# Side-chain choices for a nanobody against a helix-turn-helix regulator

The target is a helix-turn-helix transcriptional regulator from Bacteroidota: MMKTKVRFENEKLQYSAILMKALAHPLRLKILEFIDLQGVINVNKIYNTLKIEQSVTSQHLKLLRMAGVVKARKEGKFMHYQIDYTILERAERAVNNFLNK

The starting nanobody, numbered sequentially along its chain, is: EVKLVESGGGLVQPGGSLRLSCAASGFTFSLYHMAWYRQTPGKQRDLVADITVNGETDYGDSVKGRFTISRDNTKNTVYLQMNSLKPEDTAVYYCTAESPESVDDGNTDPSWGQGTQVTVSS

Structure prediction before any mutation:
């Protein structure tokens, strides 16, 4: 069976595209930077500190969680978020490998 | 074409257990966010449980501790183990699949199965 030269449906490449798309938004990067500084933080502190509407913040956090960039955990009555650094490192490595770095 | 087929519903007495299955095809299963919703007549669909591409789970408050969502990427199947069932759990249960790639607009519209009826009564 001949190997194709270009395969855009490789699962590893498809997930890399999902990760890059999730990171390619200025508000999501701002949210991630804030979580990175705080470690584990509830959603109320995120939108109050960053002056972002609650619904917009929740939608971006849902998107980041679905792509695997953040983890959500309920502690008491509040949702808390933290970054999955293993996933961010995968995104960085994928870019570096493509660019031969 | 995305296809989701739920099974495992039925009639069970209070305190009983059921295991729902959702067989998926037509997409790369391991890359999709999977969830279970339920709906009683005249009400909106409620999230029961979801599971991310990395296996992280979350549950609705009324089912936490009683229900367990899991996925088997080798069988393209998501499961919902329902224990300690109550009459309030009576509903049509729907499997959903949602691509993280459609997340960028802030409004995702998941694919839905046809549903399976769960009835908890004496």
């Amino acid at each position: 069976m001949m190997k194709t030269k270009v395969r855009f449906e490789n699962e590893k490449l498809q997930y890399s595209a999902i990760l890059m798309k999730a990171l390619a938004h200025p508000l999501r990067l701002k949210i991630l930077e804030f979580i990175d500084l705080q470690g584990v933080i509830n959603v109320n502190k995120i939108y109050n500190t960053l002056k972002i509407e609650q619904s917009v913040t929740s939608q971006h956090l849902k998107l980041l969680r679905m792509a695997g960039v953040v983890k959500a955990r309920k502690e008491g009555k509040f949702m808390h978020y933290q970054i999955d650094y293993t996933i961010l490192e995968r995104a960085e490595r994928a870019v570096n490998n493509f660019l031969n770095k | 074409e995305v296809k989701l087929v739920e099974s495992g519903g039925g009639l069970v007495q209070p305190g009983g257990s059921l295991r729902l299955s959702c067989a998926a095809s037509g997409f790369t299963f391991s890359l999709y966010h999977m969830a279970w919703y339920r709906q009683t007549p005249g009400k909106q669909r409620d999230l029961v449980a979801d599971i991310t591409v990395n296996g992280e789970t979350d549950y609705g408050d009324s089912v936490k501790g009683r229900f367990t969502i899991s996925r088997d990427n080798t069988k393209n199947t998501v499961y919902l183990q329902m224990n300690s069932l109550k009459p309030e759990d009576t509903a049509v249960y729907y499997c959903t699949a949602e691509s993280p790639e459609s997340v960028d607009d802030g409004n995702t519209d998941p694919s839905w199965g046809q549903g399976t009826q769960v009835t908890v009564s004496s």

All structures and binding effects here are computational predictions, which only experiments could confirm.

## CDR2 and the flanking loops

What happens when V53→L lengthens a hydrophobic side chain in the binder's CDR2?

Predicted affinity is higher, and the L53 design becomes the incumbent, the best so far and the base for further mutations. Both valine and leucine rest against target Y15. Leucine's extra reach probably gives a better fit to the same aromatic ring.

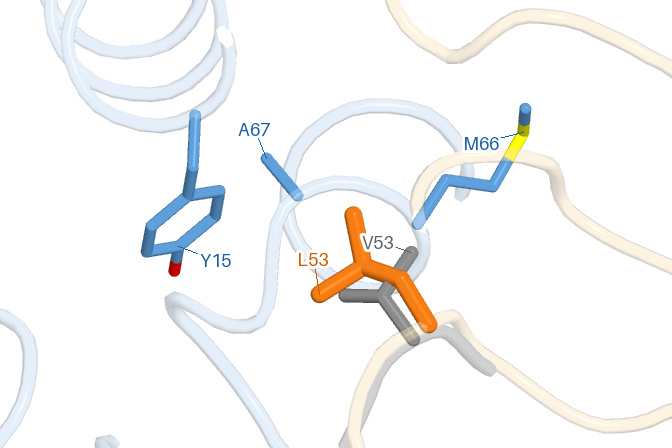
V53→L beside target Y15, M66 and A67, with the old side chain gray, the new one orange and target residues blue. Dashes in these pictures mark polar contacts in a single prediction; the text goes by what most predictions agree on, which may be fewer bonds.

How does the binder fare with E56→W, also in CDR2?

It is inferior by the score, so E56 stays. Glutamate forms a salt bridge with target R65, lies against K71 and hydrogen-bonds to the backbone of A72. Tryptophan touches target V70, K71 and D84 but makes neither polar interaction, and its broad surface apparently cannot compensate.

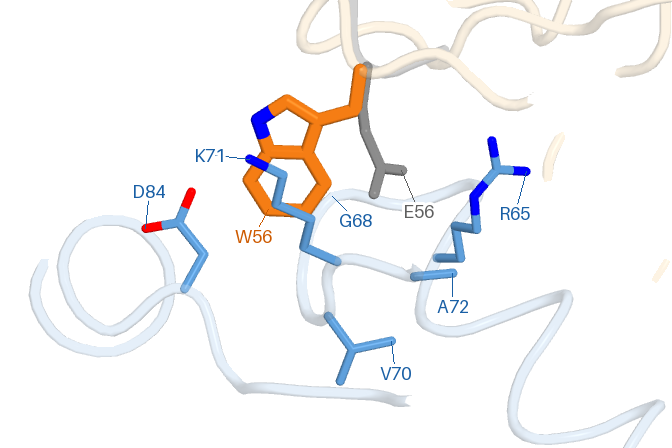
E56→W among target R65, V70, K71, A72 and D84.

What is the effect of V103→I/G106→E in CDR3?

Predicted affinity is essentially unchanged, and the incumbent stands. Binder V103 touches target L63 and M66, whereas isoleucine keeps only L63. Binder G106 merely grazes target Q59, and glutamate finds no lasting partner. Elsewhere, binder D104 loses its packing on target K21 and L63 while binder T28 gains target E11. These shifts may be minor or may cancel.

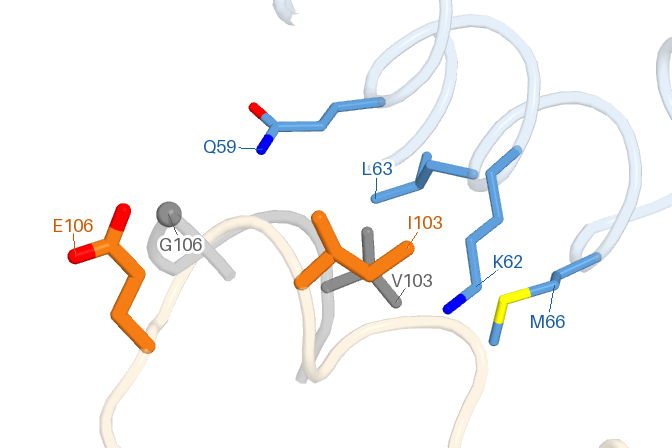
V103→I/G106→E with target Q59, K62, L63 and M66.

What follows from L31→Y/V103→W, which puts aromatic rings in CDR1 and CDR3?

The pair is expected to hurt and is dropped. Binder L31 nestles among target E11, Q14, Y15 and I18. Tyrosine adds a hydrogen bond to the E11 backbone but gives up Y15, while W103 keeps valine's partners. The hydrogen bond from binder S30 to target E11 disappears, as does the salt bridge from binder D104 to target R28. Bulk may be displacing neighbors, though either ring could be responsible.

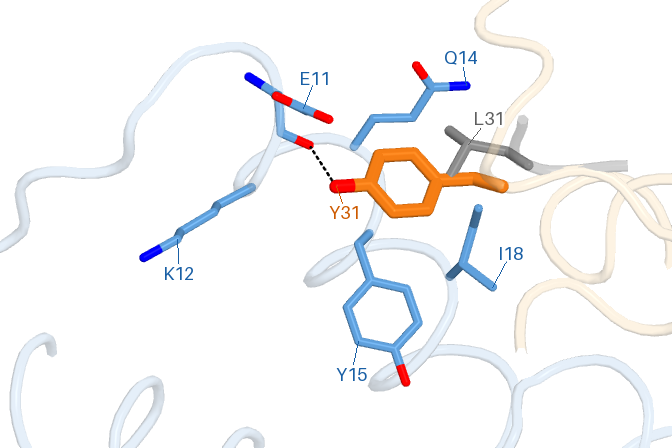
L31→Y beside target E11, Q14, Y15 and I18.

## CDR2 and the surface around target Y15 and R65

How does L53→H compare with the incumbent?

Predicted affinity is far lower, and leucine stays. The variant cannot be placed on the target with confidence, so its contacts offer no explanation. One possibility is that a rigid, polar imidazole fits poorly where leucine meets target Y15.

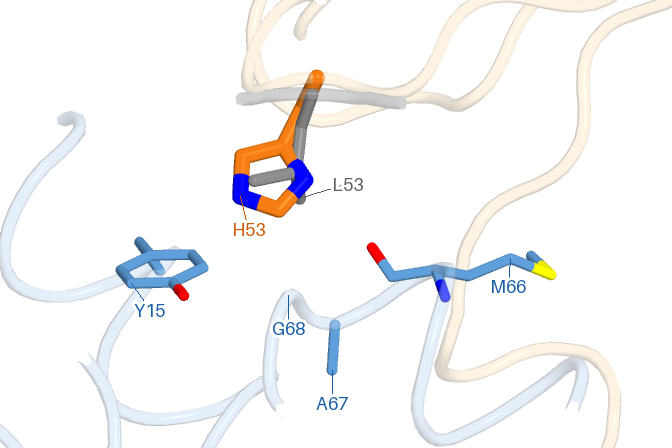
L53→H near target Y15, M66, A67 and G68.

And L53→R, at the same position?

The predicted effect is negative, though less severe than with histidine, and L53 is retained. Arginine still leans on target Y15, perhaps through its hydrocarbon stem. Binder T28 gains contact with target E11, and binder D61 stops packing against target K74. The likely difficulty is a charged group in a spot that prefers a nonpolar one.

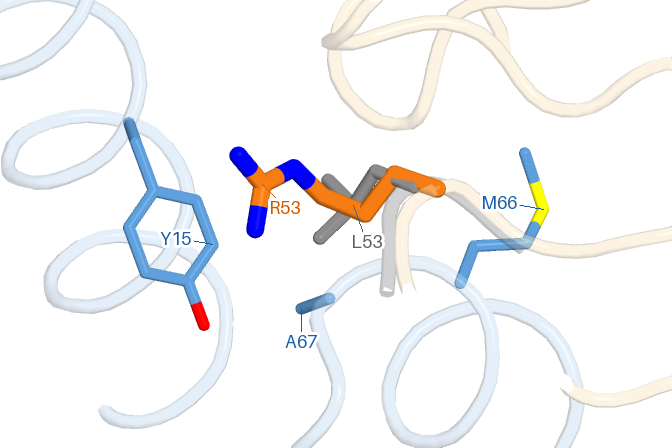
L53→R with target Y15, M66 and A67.

What does T52→Q do, one residue earlier in CDR2?

It is computed to be strongly unfavorable and is discarded. Glutamine touches target R65 just as threonine does, but its surroundings change. Binder L53 gains target I18 and M66, while binder E56 comes close to the like charge of target D84. In CDR1, T28 loses its hydrogen bond to target Q14, and S30 and L31 lose their holds on target E11. The longer side chain seems to shift the whole binder.

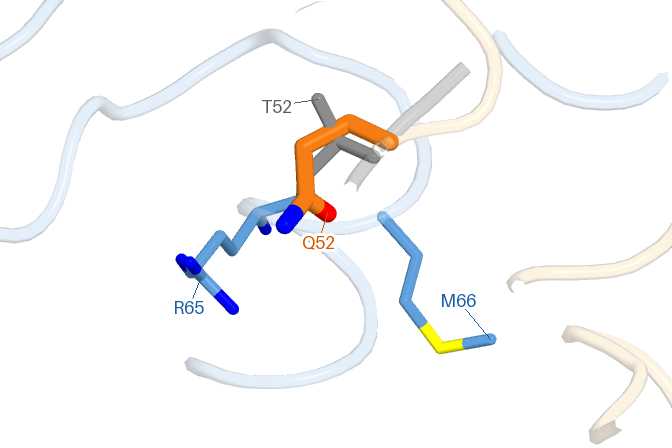
T52→Q next to target R65 and M66.

What comes of E56→K/S99→R, which adds positive charge to CDR2 and CDR3?

The variant is far inferior by the score and is set aside, with no reliable bound structure. In the incumbent, E56 pairs with target R65, while S99 only brushes target M66. Lysine would plausibly turn attraction into repulsion, but arginine at 99 could also crowd the interface, and this round cannot separate them.

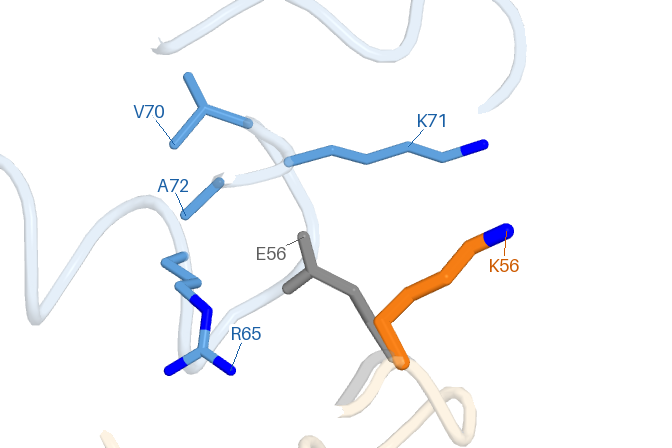
E56→K, with the variant laid onto the earlier design's pose, near target R65, V70, K71 and A72.

## Polar contacts across the three loops

How does S30→R/D50→F, spanning CDR1 and CDR2, turn out?

It is expected to hurt badly, and the incumbent stays. No trustworthy pose emerges. The original S30 hydrogen-bonds to target E11, and D50 forms a salt bridge with target R65. Arginine might seem a natural partner for E11, but any such benefit fails to rescue this pair.

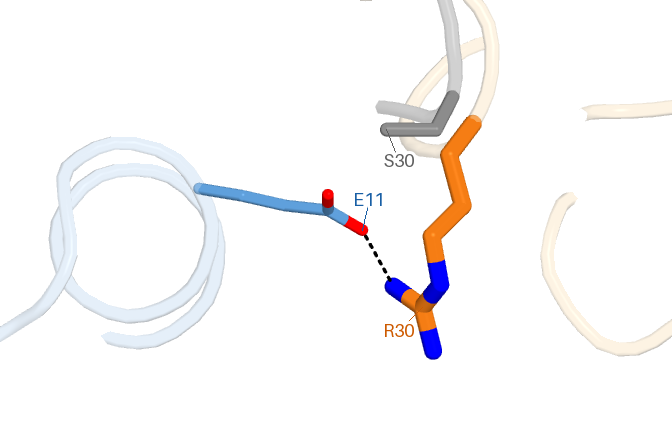
S30→R beside target E11.

What about L31→N/D104→Y, in CDR1 and CDR3?

Predicted affinity is lower, so neither is kept. Asparagine retains target Y15 and I18 but loses E11 and Q14. Tyrosine gives up aspartate's salt bridge with target R28, keeps K21 and L63, and adds I18 and A22, including a hydrogen bond to the I18 backbone. Binder E98 also loses its salt bridge with target K62. The new packing apparently falls short of the combined losses.

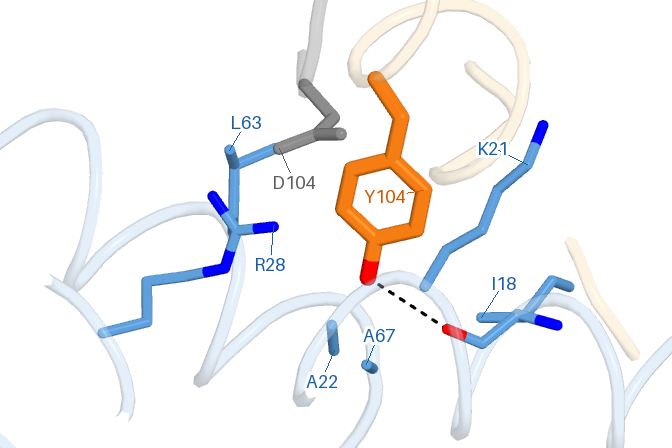
D104→Y among target I18, K21, A22, R28 and L63.

What does D50→Y do by itself?

The predicted effect is strongly negative, and D50 remains. The model finds no convincing placement for the variant. Tyrosine cannot reproduce the salt bridge to target R65, and its ring needs more room. Lost charge, added bulk or both may matter, which suggests that D50→F could have been enough to explain the earlier paired result.

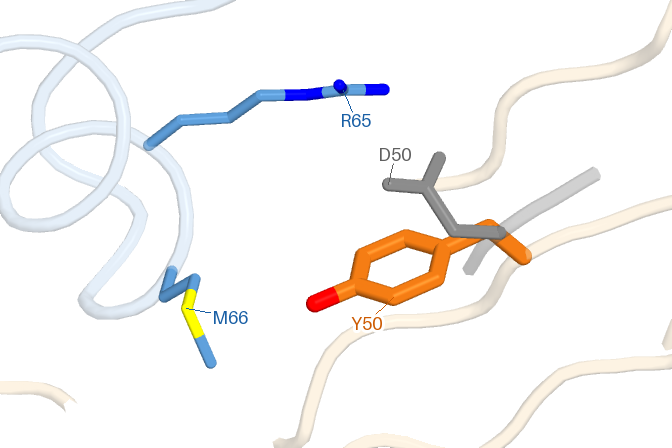
D50→Y with target R65 and M66.

How does N54→T/E56→D in CDR2 compare?

It is superior by the score, and both mutations enter the incumbent. Binder N54 only skims target Y15, G68 and I87, whereas threonine settles against I87. Aspartate preserves glutamate's salt bridge with target R65, its contact with K71 and its hydrogen bond to the A72 backbone. A few contacts elsewhere lapse. The gain could come from threonine's packing, from a shorter and less flexible acid, or from both.

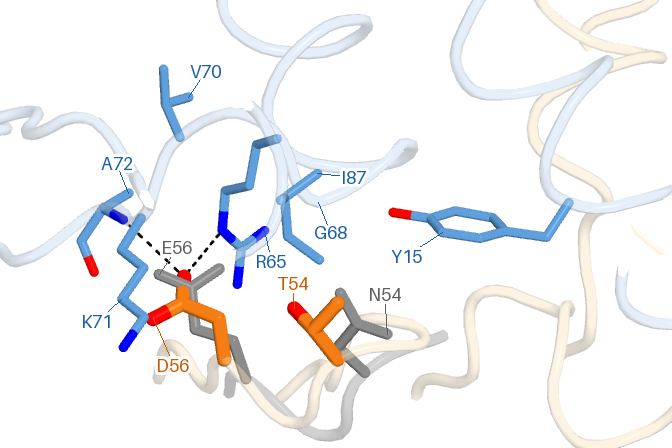
N54→T/E56→D with target Y15, R65, G68, K71, A72 and I87.

## CDR1 against the target's helices

What is the result of H33→Q in CDR1?

The mutation is computed to be favorable and is carried forward. Histidine and glutamine both lie against target M66, so the visible differences are nearby. Binder T52 now reaches M66, and binder L53 gains target I18 and a backbone-to-backbone hydrogen bond with M66. Some contacts go, including that of binder L31 with target E11. Replacing the rigid ring may let the loops settle better around the methionine.

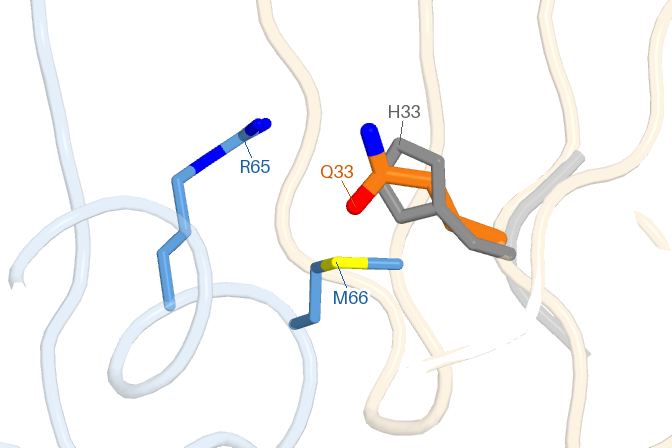
H33→Q beside target R65 and M66.

How does this incumbent respond to L31→Y alone?

Predicted affinity is much lower, so leucine stays. Tyrosine keeps target Q14, Y15 and I18 and adds E11, with a hydrogen bond to its backbone. However, binder T28 and S30 lose their interactions with E11, and binder L53 loses its backbone bond to target M66. The ring appears to gain its own contacts at the expense of the overall fit.

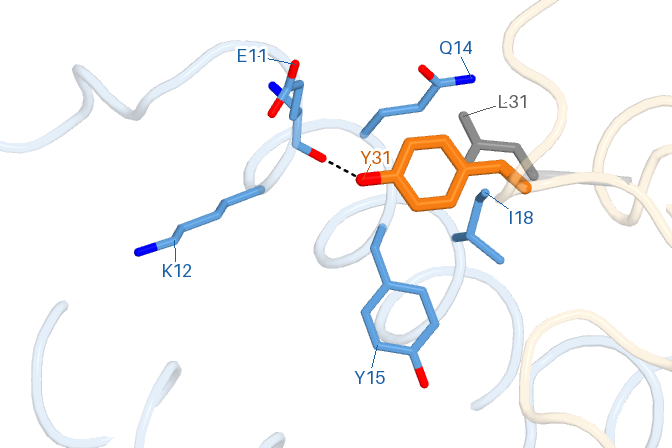
L31→Y among target E11, K12, Q14, Y15 and I18.

What if the mutation is L31→D?

This is expected to hurt, and it is not adopted. Of leucine's target partners Q14, Y15 and I18, aspartate keeps only I18. Binder T28 also loses target E11, and binder D104 its salt bridge with target K21. A short carboxylate is probably a poor cover for this helix face, especially with the acidic E11 nearby.

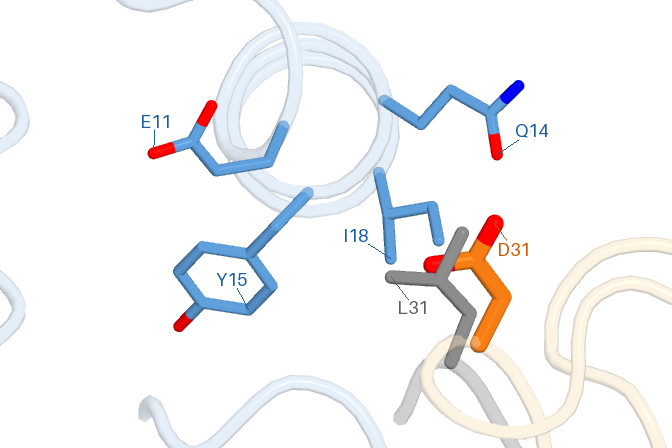
L31→D near target E11, Q14, Y15 and I18.

What does Q33→L, exchanging an amide for a hydrocarbon, do?

The predicted effect is about neutral, and Q33 stays. Leucine also rests on target M66. Binder L53 gains packing on M66 while losing its backbone bond there and its contact with target Y15. Position 33 therefore seems not to need an amide, and its shape may matter more than its polarity.

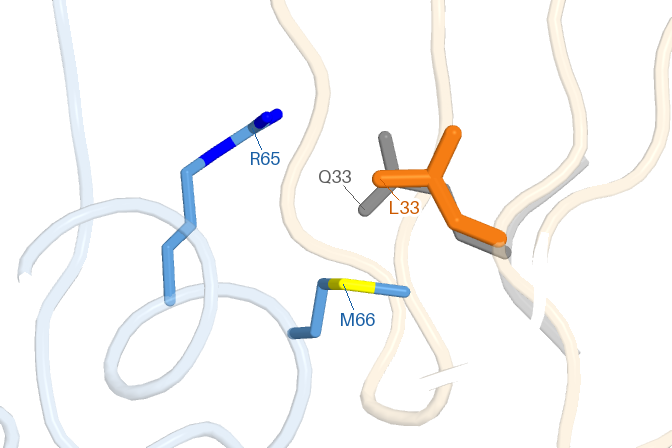
Q33→L next to target R65 and M66.

## The hydrophobic surface around target I18 and M66

How does P100→A/V103→I in CDR3 fare?

It is inferior by the score, leaving the incumbent in place. Alanine keeps proline's target partners, I18 and M66. Isoleucine holds target L63 but trades K62, M66 and a backbone hydrogen bond to Q59 for K21 and A22. Binder D104 loses its salt bridge with target K21. Since V103→I appeared earlier in a neutral pair, the loss of proline's rigidity is a reasonable suspect, although neither mutation is tested alone.

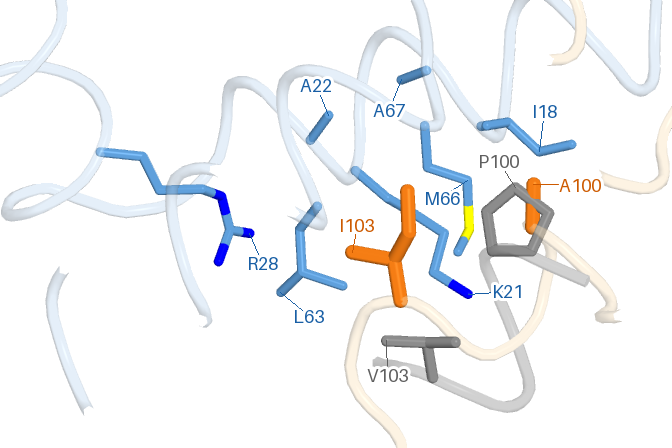
P100→A/V103→I, with the old binder laid onto the new pose, near target I18, K21, A22, L63 and M66.

What happens with L53→N/T57→I in CDR2?

The pair is computed to be unfavorable and is left out. Leucine contacts target Y15 and I18 and bonds to the M66 backbone, whereas asparagine makes only glancing contact with Y15, M66 and A67. Binder position 57 hardly meets the target with either side chain. Lost hydrophobic packing at 53 is the likelier cause, though T57→I may contribute.

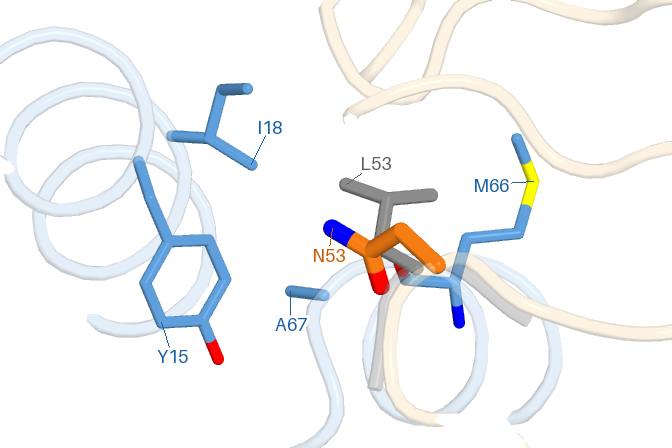
L53→N with target Y15, I18, M66 and A67.

What is the effect of L31→V, a smaller hydrophobic residue in CDR1?

Predicted affinity is lower, and L31 is kept. Valine touches target Y15 and I18 but misses Q14, which binder T28 picks up. Binder T52 loses target M66, and binder L53 loses both target I18 and its backbone bond to M66. Hydrophobicity alone seems insufficient, with leucine's length and branching suiting this site better.

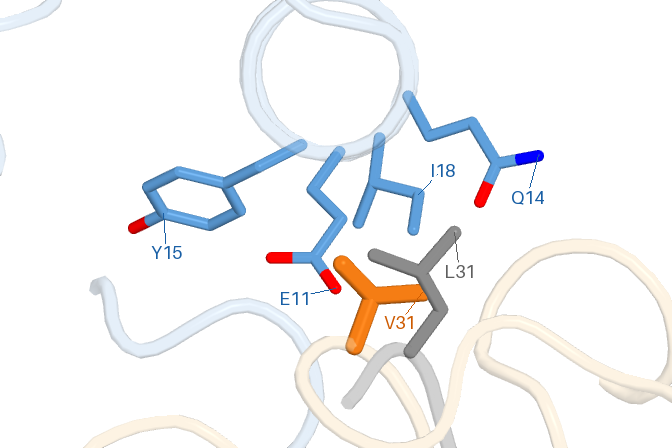
L31→V beside target E11, Q14, Y15 and I18.

## The interface as a whole

The best design carries H33→Q/V53→L/N54→T/E56→D. Its predicted affinity is far higher than that of the start, and its interface is modelled with moderate confidence.

Its sequence is: EVKLVESGGGLVQPGGSLRLSCAASGFTFSLYQMAWYRQTPGKQRDLVADITLTGDTDYGDSVKGRFTISRDNTKNTVYLQMNSLKPEDTAVYYCTAESPESVDDGNTDPSWGQGTQVTVSS

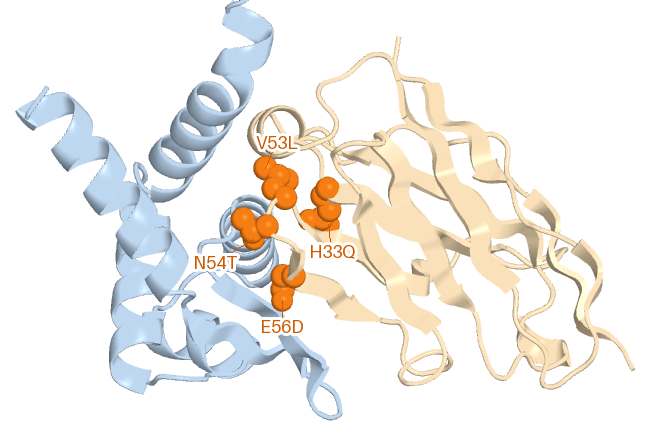
The final complex, with the target pale blue, the binder pale orange and side chains that differ from the start as orange spheres.

The predictions favor medium-sized aliphatic side chains against target Y15 and I18. Leucine is the best residue tried at both binder positions 31 and 53, ahead of the smaller valine and of aromatic or charged replacements.

Around target R65, they favor acids at binder positions 50 and 56, with a compact threonine at 52. Binder D56 and T54 are supported as a pair, and in the final model D56 also forms a salt bridge with target R73. Binder D61, E98 and D104 extend the charge matching to target K74, K62 and K21, respectively, although their individual contributions are untested.

Against target M66, binder position 33 does better with glutamine than histidine, and about equally well with leucine. Binder P100 and V103 complete the cover of this patch, while S30 hydrogen-bonds to target E11. The evidence for keeping these three comes only from paired mutations.

The predictions argue against swapping the acids beside target R65 for aromatic residues, lengthening binder position 52 to glutamine, or placing a ring or a charge at binder positions 31 or 53. They favor side chains that fit their own site while leaving the neighboring loops seated on the target.